The target is a bacterial flavodoxin.

Target sequence: MKLSIVYHSESGNTEKAAEIIVNAIEQMDGIEVKAMNINNIDENFINESEAVIFGSPTYCGTCSWQMKKFLDTSGTLKLDGKLGGVVITENFIGGGADFAEITLMGCLLVRGMMVYSGGVKQVPTHFGAVLIKDGDEYQINKTKIFAQKFAKRALELFN

Starting binder sequence: DNEEITPESRQQLEDLFVRLRQYAEESLKDNPELRQETLEAINQMQREVYEVVDEPGWLNKVYDVAFKFVTKLDDDQLDMIWDALDEMH

A model of the two together, with the target as the first chain:
Amino acid sequence: MKLSIVYHSESGNTEKAAEIIVNAIEQMDGIEVKAMNINNIDENFINESEAVIFGSPTYCGTCSWQMKKFLDTSGTLKLDGKLGGVVITENFIGGGADFAEITLMGCLLVRGMMVYSGGVKQVPTHFGAVLIKDGDEYQINKTKIFAQKFAKRALELFN
Amino acid sequence: DNEEITPESRQQLEDLFVRLRQYAEESLKDNPELRQETLEAINQMQREVYEVVDEPGWLNKVYDVAFKFVTKLDDDQLDMIWDALDEMH
């Protein structure tokens, strides 16, 4: 099964979060995982993926306008019927990460994706993953738990 | 986060592995092949955990060990692991 991570990152924080998620999922059997910046996507890999995680920093109380534009203009991506998830980075606690997560989840639902939060326990938030800049190993481990829960759900649905 | 494992955390790890084996014995009593595979995975995970518990940064290393076994355990067993490790912070 293929799983894509599609992210926007300018300062590298969201890129680092995507790398954490890739490293966690690579330990799992049965998944081929690839992280891609929105400025350099592998459309074939995304279209062949059964699951996609979208990543964005928190800018001005929500996701980046660049990620929103990508979702607005990427109608050729085959997202309908796939499992969707989100990862958000922010510089400070309470910077709007929940609104960014909900905004992206709304976009994924409009594209026809099923959306999975990682469940009710041991995740950074109940909407997906949030990693604060310079977050400690506790936050990193919670992000890894989200990544593996999301990927395991995808295996259950599509294997 | 802890530089050295406490006696309390070491006991919690021992109790965790006992609980995981007990759960596998009961939940898989009607599937002896999967039960045996699950017990072998739990035993292997415990051996790998004990290789790192006396090292600096042991808790994060125990997380790293556990992440290798995610596809071999069910969601209830994984929740037991994550809950136990969360209490050791």

Every structure and binding outcome here is a computed prediction, and none has been measured in an experiment.

The first design makes three binder edits: Phe67 to Leu, Val70 to Glu and Asp83 to Glu. In helix 3, Phe67 rests against the target's Lys144, Ile145 and Gln148, and Val70 against Gln148. In helix 4, Asp83 bonds with the target's Lys121 and Gln122. Carrying these edits, the binder is probably weaker than the baseline, the best design so far, which remains the starting sequence. No reliable bound structure emerges. Lost hydrophobic packing could be the cause, but the edits cannot be separated.

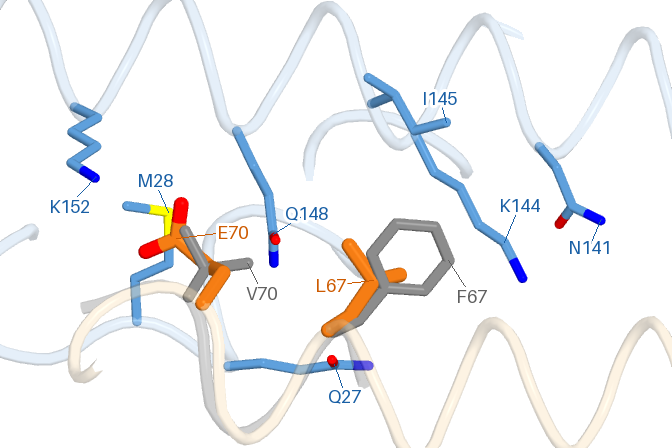
Phe67 to Leu and Val70 to Glu near the target's Lys144, Ile145, Gln148 and Lys152, with old side chains gray, new ones orange and target residues blue. Dashes in these pictures mark polar contacts in a single prediction; some don't hold up in repeat predictions, and the text doesn't count them.

Next comes Asp79 to Glu, lengthening a helix 4 residue that forms a salt bridge with the target's Lys149. Against the baseline, the edit likely ties on binding, and it is not kept. Glu79 pairs with the target's Lys121 instead and touches Gln122, while the binder's Asp83 loses its bonds to both and Asp86 loses a salt bridge. The gains and losses seem to cancel.

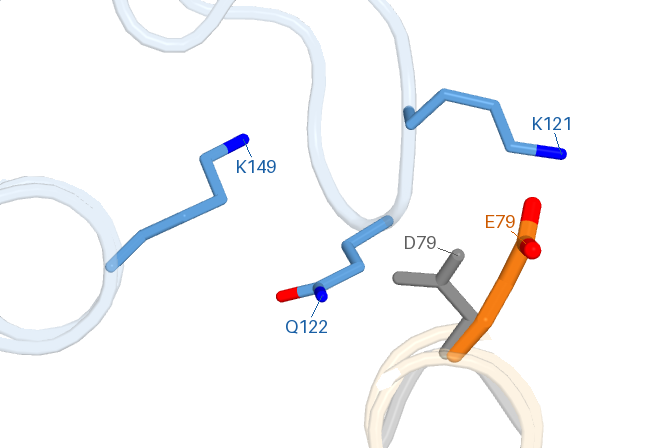
Asp79 to Glu, with the target's Lys121, Gln122 and Lys149.

Val70 to Leu enlarges a side chain that leans on the target's Gln148, at a position with a backbone hydrogen bond to Lys152. Of the two designs, the better predicted binder is the baseline, so Val stays. The variant cannot be placed on the target with confidence. Leu is hydrophobic too, which suggests that size and shape matter here.

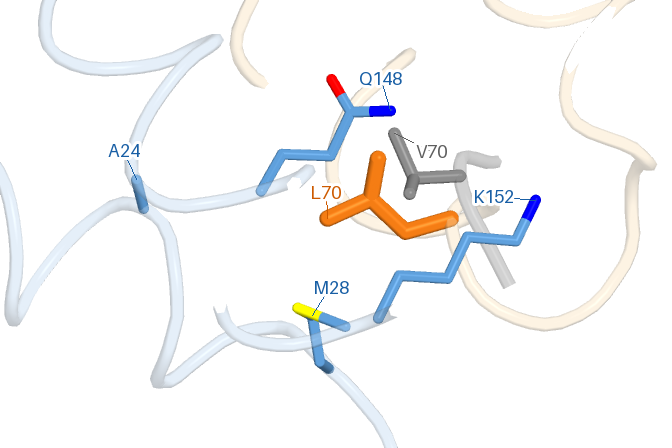
Val70 to Leu, with the target's Met28, Gln148 and Lys152.

Thr71 to Gln changes a helix 3 residue that touches the target's Met28. Against the target, this variant is predicted to perform better than the baseline, and it takes over that role. Gln71 keeps the Met28 contact and also reaches the target's Asp29, hydrogen bonding to its backbone. A longer polar side chain seems well suited to this loop, whose backbone offers a partner beyond Thr's reach.

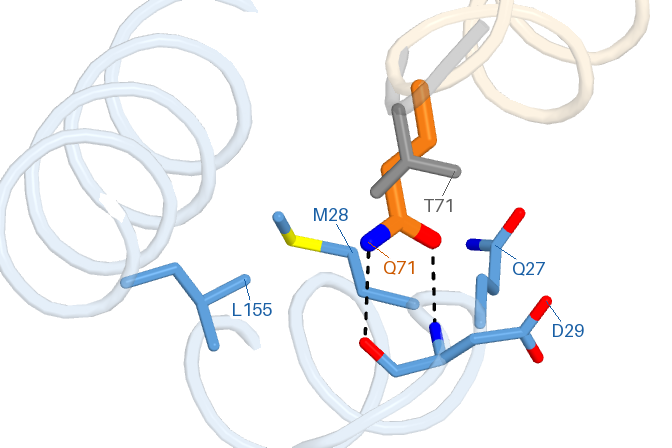
Thr71 to Gln, with the target's Met28 and Asp29.

The next design combines Asn60 to Asp, Phe67 to Ser and Asp75 to Leu. Asn60, in helix 3, touches the target's Glu137 and hydrogen bonds to Asn141. Phe67 covers the target helix from Asn141 to Gln148, and Asp75, in helix 4, pairs with the target's Lys152. The variant probably binds far worse, and is dropped. With no dependable pose, any edit could be responsible: one puts an acid near Glu137, one strips away a large ring, and one removes a salt bridge.

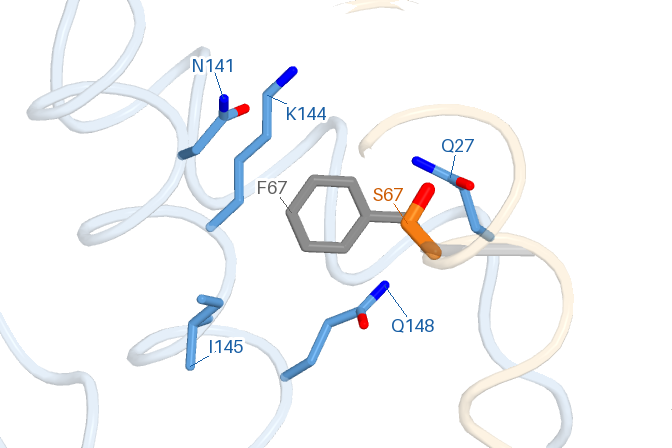
Phe67 to Ser, overlaid on the earlier design's pose, with the target's Asn141, Lys144, Ile145 and Gln148.

Asp64 to Ile replaces a helix 3 acid that forms a salt bridge with the target's Lys144. With this edit, the binder is probably much weaker than the baseline, so Asp stays. The prediction no longer settles on a binding mode. Ile cannot pair with lysine's positive charge, and so large a loss from one edit suggests that this salt bridge anchors the interface.

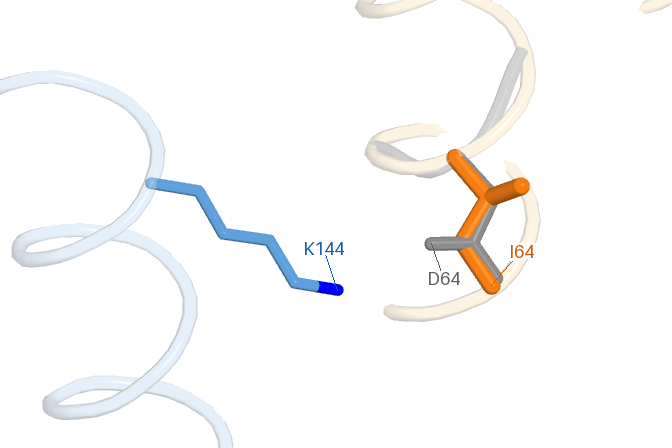
Asp64 to Ile, overlaid on the earlier design's pose, with the target's Lys144.

Trp82 to Tyr and His89 to Tyr come together. Trp82, in helix 4, lies against the target's Gln122 and Ile145, while His89, at the binder's tail, touches the target's Tyr138. Against the baseline, the pair likely wins on binding, and both edits are carried forward. Tyr82 keeps the same partners. Tyr89 stays on Tyr138 and adds a hydrogen bond to the target's Asn141, and the binder's Val70 now reaches Met28. The new bond may help, though neither edit is tested alone.

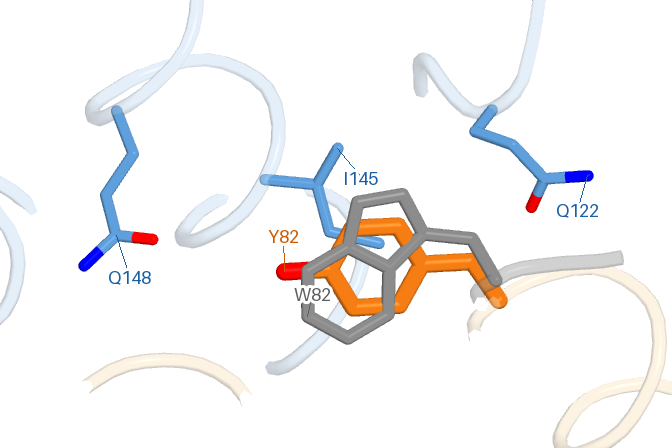
Trp82 to Tyr, with the target's Gln122, Ile145 and Gln148.

Another design makes Ser27 to Glu, Asp64 to Asn and Tyr82 to Trp. Ser27, in helix 1, has no lasting target contact. Asp64 pairs with the target's Lys144, and Tyr82 sits on Gln122 and Ile145. Of the two designs, the baseline is predicted to bind far better, and it stays. The variant has no trustworthy pose. Earlier baselines tolerated Trp82, so suspicion falls on neutralizing Asp64, which would agree with the Ile result without proving the point.

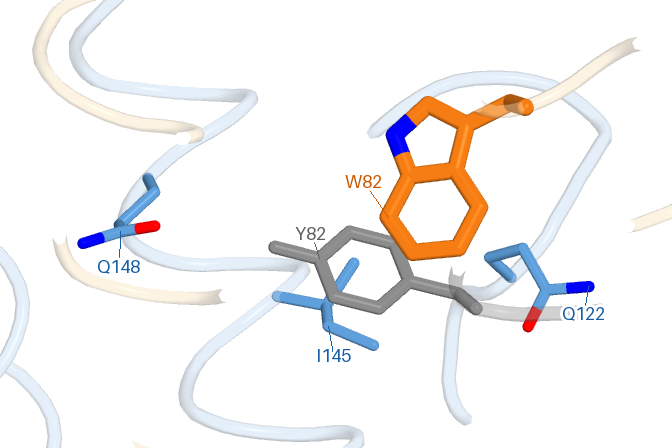
Tyr82 to Trp, overlaid on the earlier design's pose, with the target's Gln122, Ile145 and Gln148.

Next are Asn60 to Ile, Leu78 to Glu and Tyr89 to Arg. Asn60 and Tyr89 both hydrogen bond to the target's Asn141, Tyr89 also rests on Tyr138, and Leu78, in helix 4, only grazes Lys152. This variant is expected to perform far worse than the baseline, and is set aside. Its position on the target is uncertain. Replacing both hydrogen bond partners of Asn141 may be costly, although Glu78 could contribute too.

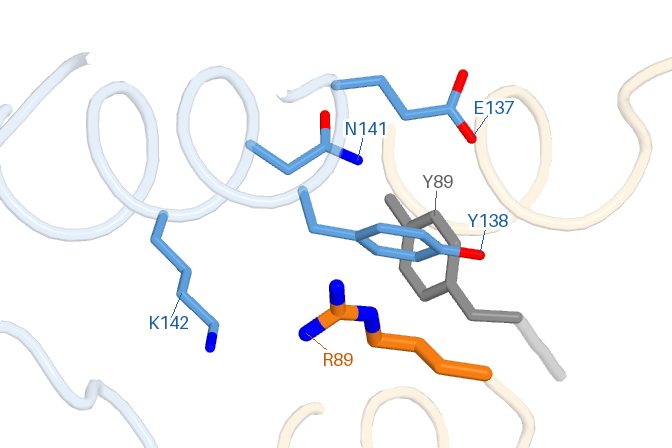
Tyr89 to Arg, with the target's Glu137, Tyr138, Asn141 and Lys142.

Ser9 to Gln alters a helix 1 residue with no regular target contact. The variant probably binds about equally well, and the baseline is unchanged. Gln9 also stays clear of the target, which likely explains the tie. The binder's Leu78 and Asp79 pick up contacts with the target's Gln122, to no evident benefit.

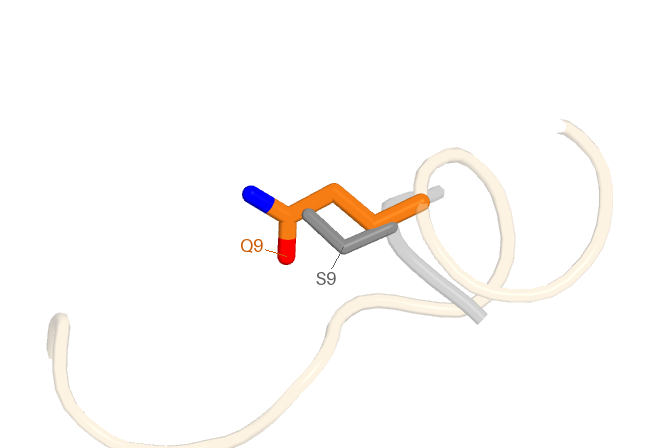
Ser9 to Gln, with no target residue close enough to draw.

Val70 to Ile is paired with Asp75 to Gln. Val70 now nestles against the target's Met28 and Gln148, and Asp75 forms salt bridges with Lys152 and Arg153. Carrying both edits, the binder is probably much weaker than the baseline, and neither is kept. No convincing complex is predicted. Ile may crowd the spot where Leu also fared poorly, and Gln gives up the charge facing two basic residues. Either or both could matter.

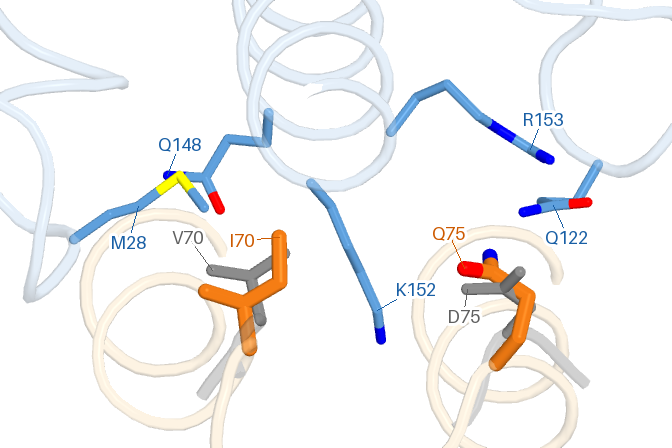
Val70 to Ile and Asp75 to Gln, with the target's Met28, Gln148, Lys152 and Arg153.

The following design makes Glu3 to Arg, Gln46 to Glu and Leu73 to Phe. Glu3, near the N-terminus, and Gln46, in helix 2, have no persistent target contacts. Leu73, in the loop between helices 3 and 4, hydrogen bonds to the target's Lys152 through the backbone. Against the baseline, the trio likely wins on binding, and becomes the new baseline. Phe73 keeps that bond, and the other two still make no steady contact. Elsewhere, the binder's Leu78 and Asp79 gain contacts with the target's Gln122, while Val70 loses its backbone bond and Asp86 a salt bridge. These shifts do not clearly explain the gain.

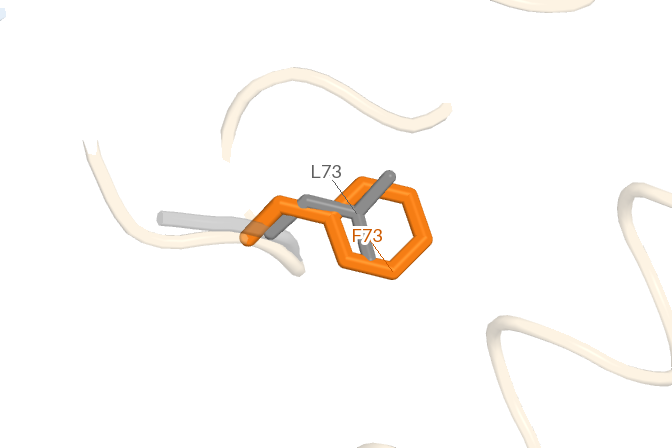
Leu73 to Phe, with no target residue close enough to draw.

Leu34 to Val, Ala66 to Ser and Asp83 to Thr follow. Leu34 in helix 2 and Ala66 in helix 3 have no consistent target contact, and Asp83 by now only brushes the target's Gln122. Of the two designs, the better predicted binder is the variant, so all three edits are kept. The contacts are essentially unchanged, with Thr83 still just skimming Gln122, and offer no explanation.

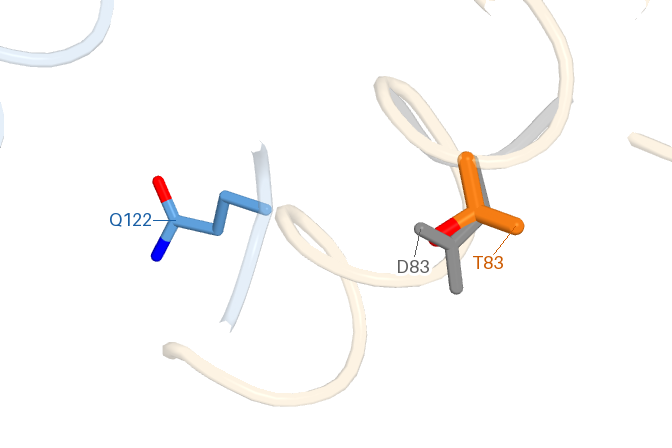
Asp83 to Thr, with the target's Gln122.

Phe67 to Tyr comes with Tyr89 to His. Phe67 lies across the target's Lys144, Ile145 and Gln148, while Tyr89 touches Tyr138 and bonds to Asn141. The variant is predicted to perform far worse than the baseline, and is discarded. Tyr67 keeps the packing and even adds hydrogen bonds to Asn141, but His89 loses its bond to that residue, and the binder's Asp1 loses one to the target's Glu137. Burying a hydroxyl may cost more than it returns, or the tail may need its Tyr. New hydrogen bonds evidently do not guarantee a better prediction.

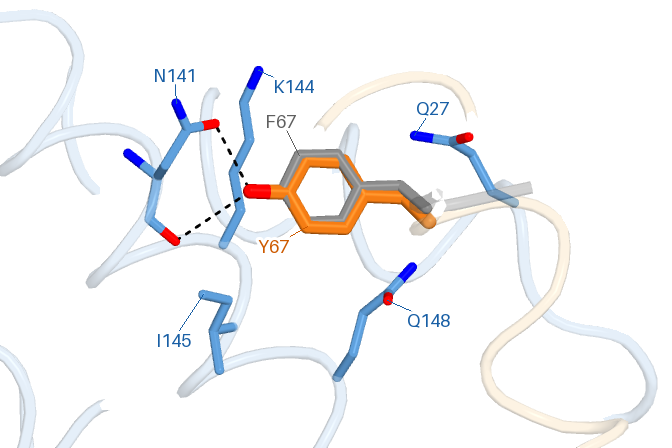
Phe67 to Tyr, with the target's Asn141, Lys144, Ile145 and Gln148.

Tyr63 to Thr, Phe67 to Trp and Asp79 to Ile are made together. Tyr63, in helix 3, rests on the target's Asn141, and Phe67 on Lys144, Ile145 and Gln148. Asp79 now pairs with the target's Lys121 and bonds to the backbone of Gln122. This variant probably binds far worse, and the baseline holds. No reliable pose is found. A lost ring, an oversized ring and a lost charge are all plausible causes.

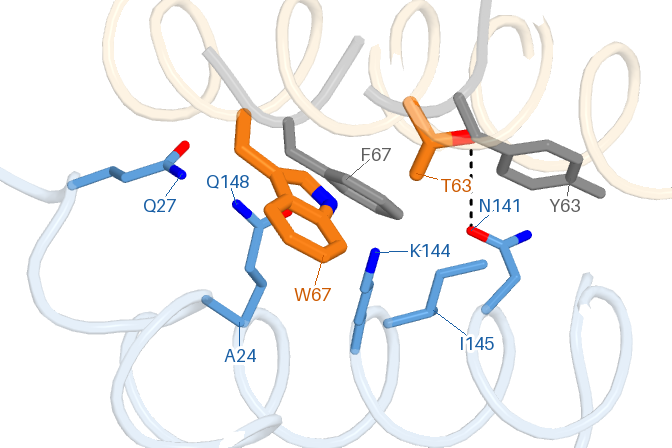
Phe67 to Trp and Tyr63 to Thr, with the target's Asn141, Lys144, Ile145 and Gln148.

The best design overall carries Glu3 to Arg, Leu34 to Val, Gln46 to Glu, Ala66 to Ser, Thr71 to Gln, Leu73 to Phe, Trp82 to Tyr, Asp83 to Thr and His89 to Tyr. It is predicted to bind far better than the start, with a confidently modelled interface.

Final binder sequence: DNREITPESRQQLEDLFVRLRQYAEESLKDNPEVRQETLEAINQMEREVYEVVDEPGWLNKVYDVSFKFVQKFDDDQLDMIYTALDEMY

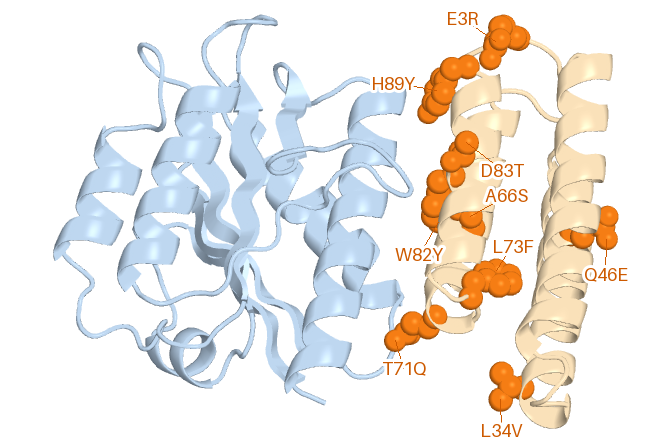
The whole final complex, with the target pale blue, the binder pale orange and side chains that differ from the start as orange spheres.

Against this flavodoxin, the predictions favor a binder that meets the target through helices 3 and 4, with acids facing its basic residues. Single edits give the clearest support to three binder positions: Asp64 opposite the target's Lys144, a compact Val70 against Met28 and Gln148, and a long, polar Gln71 reaching the backbone of Asp29.

Combined edits suggest keeping Phe67 on the target's Lys144, Ile145 and Gln148, since every design that replaces it fares worse. They also point to acids at binder positions 75 and 79, facing the target's Lys152 and Arg153, and Lys121, respectively. With similar caution, the predictions favor the binder's Asn60, Tyr63 and Tyr89 around the target's Asn141, with Tyr89 also on Tyr138, and Tyr82 against Gln122 and Ile145. The changes to avoid are neutralizing those acids, enlarging Val70, and trading the close fit of Phe67 for more bulk or extra hydrogen bonds.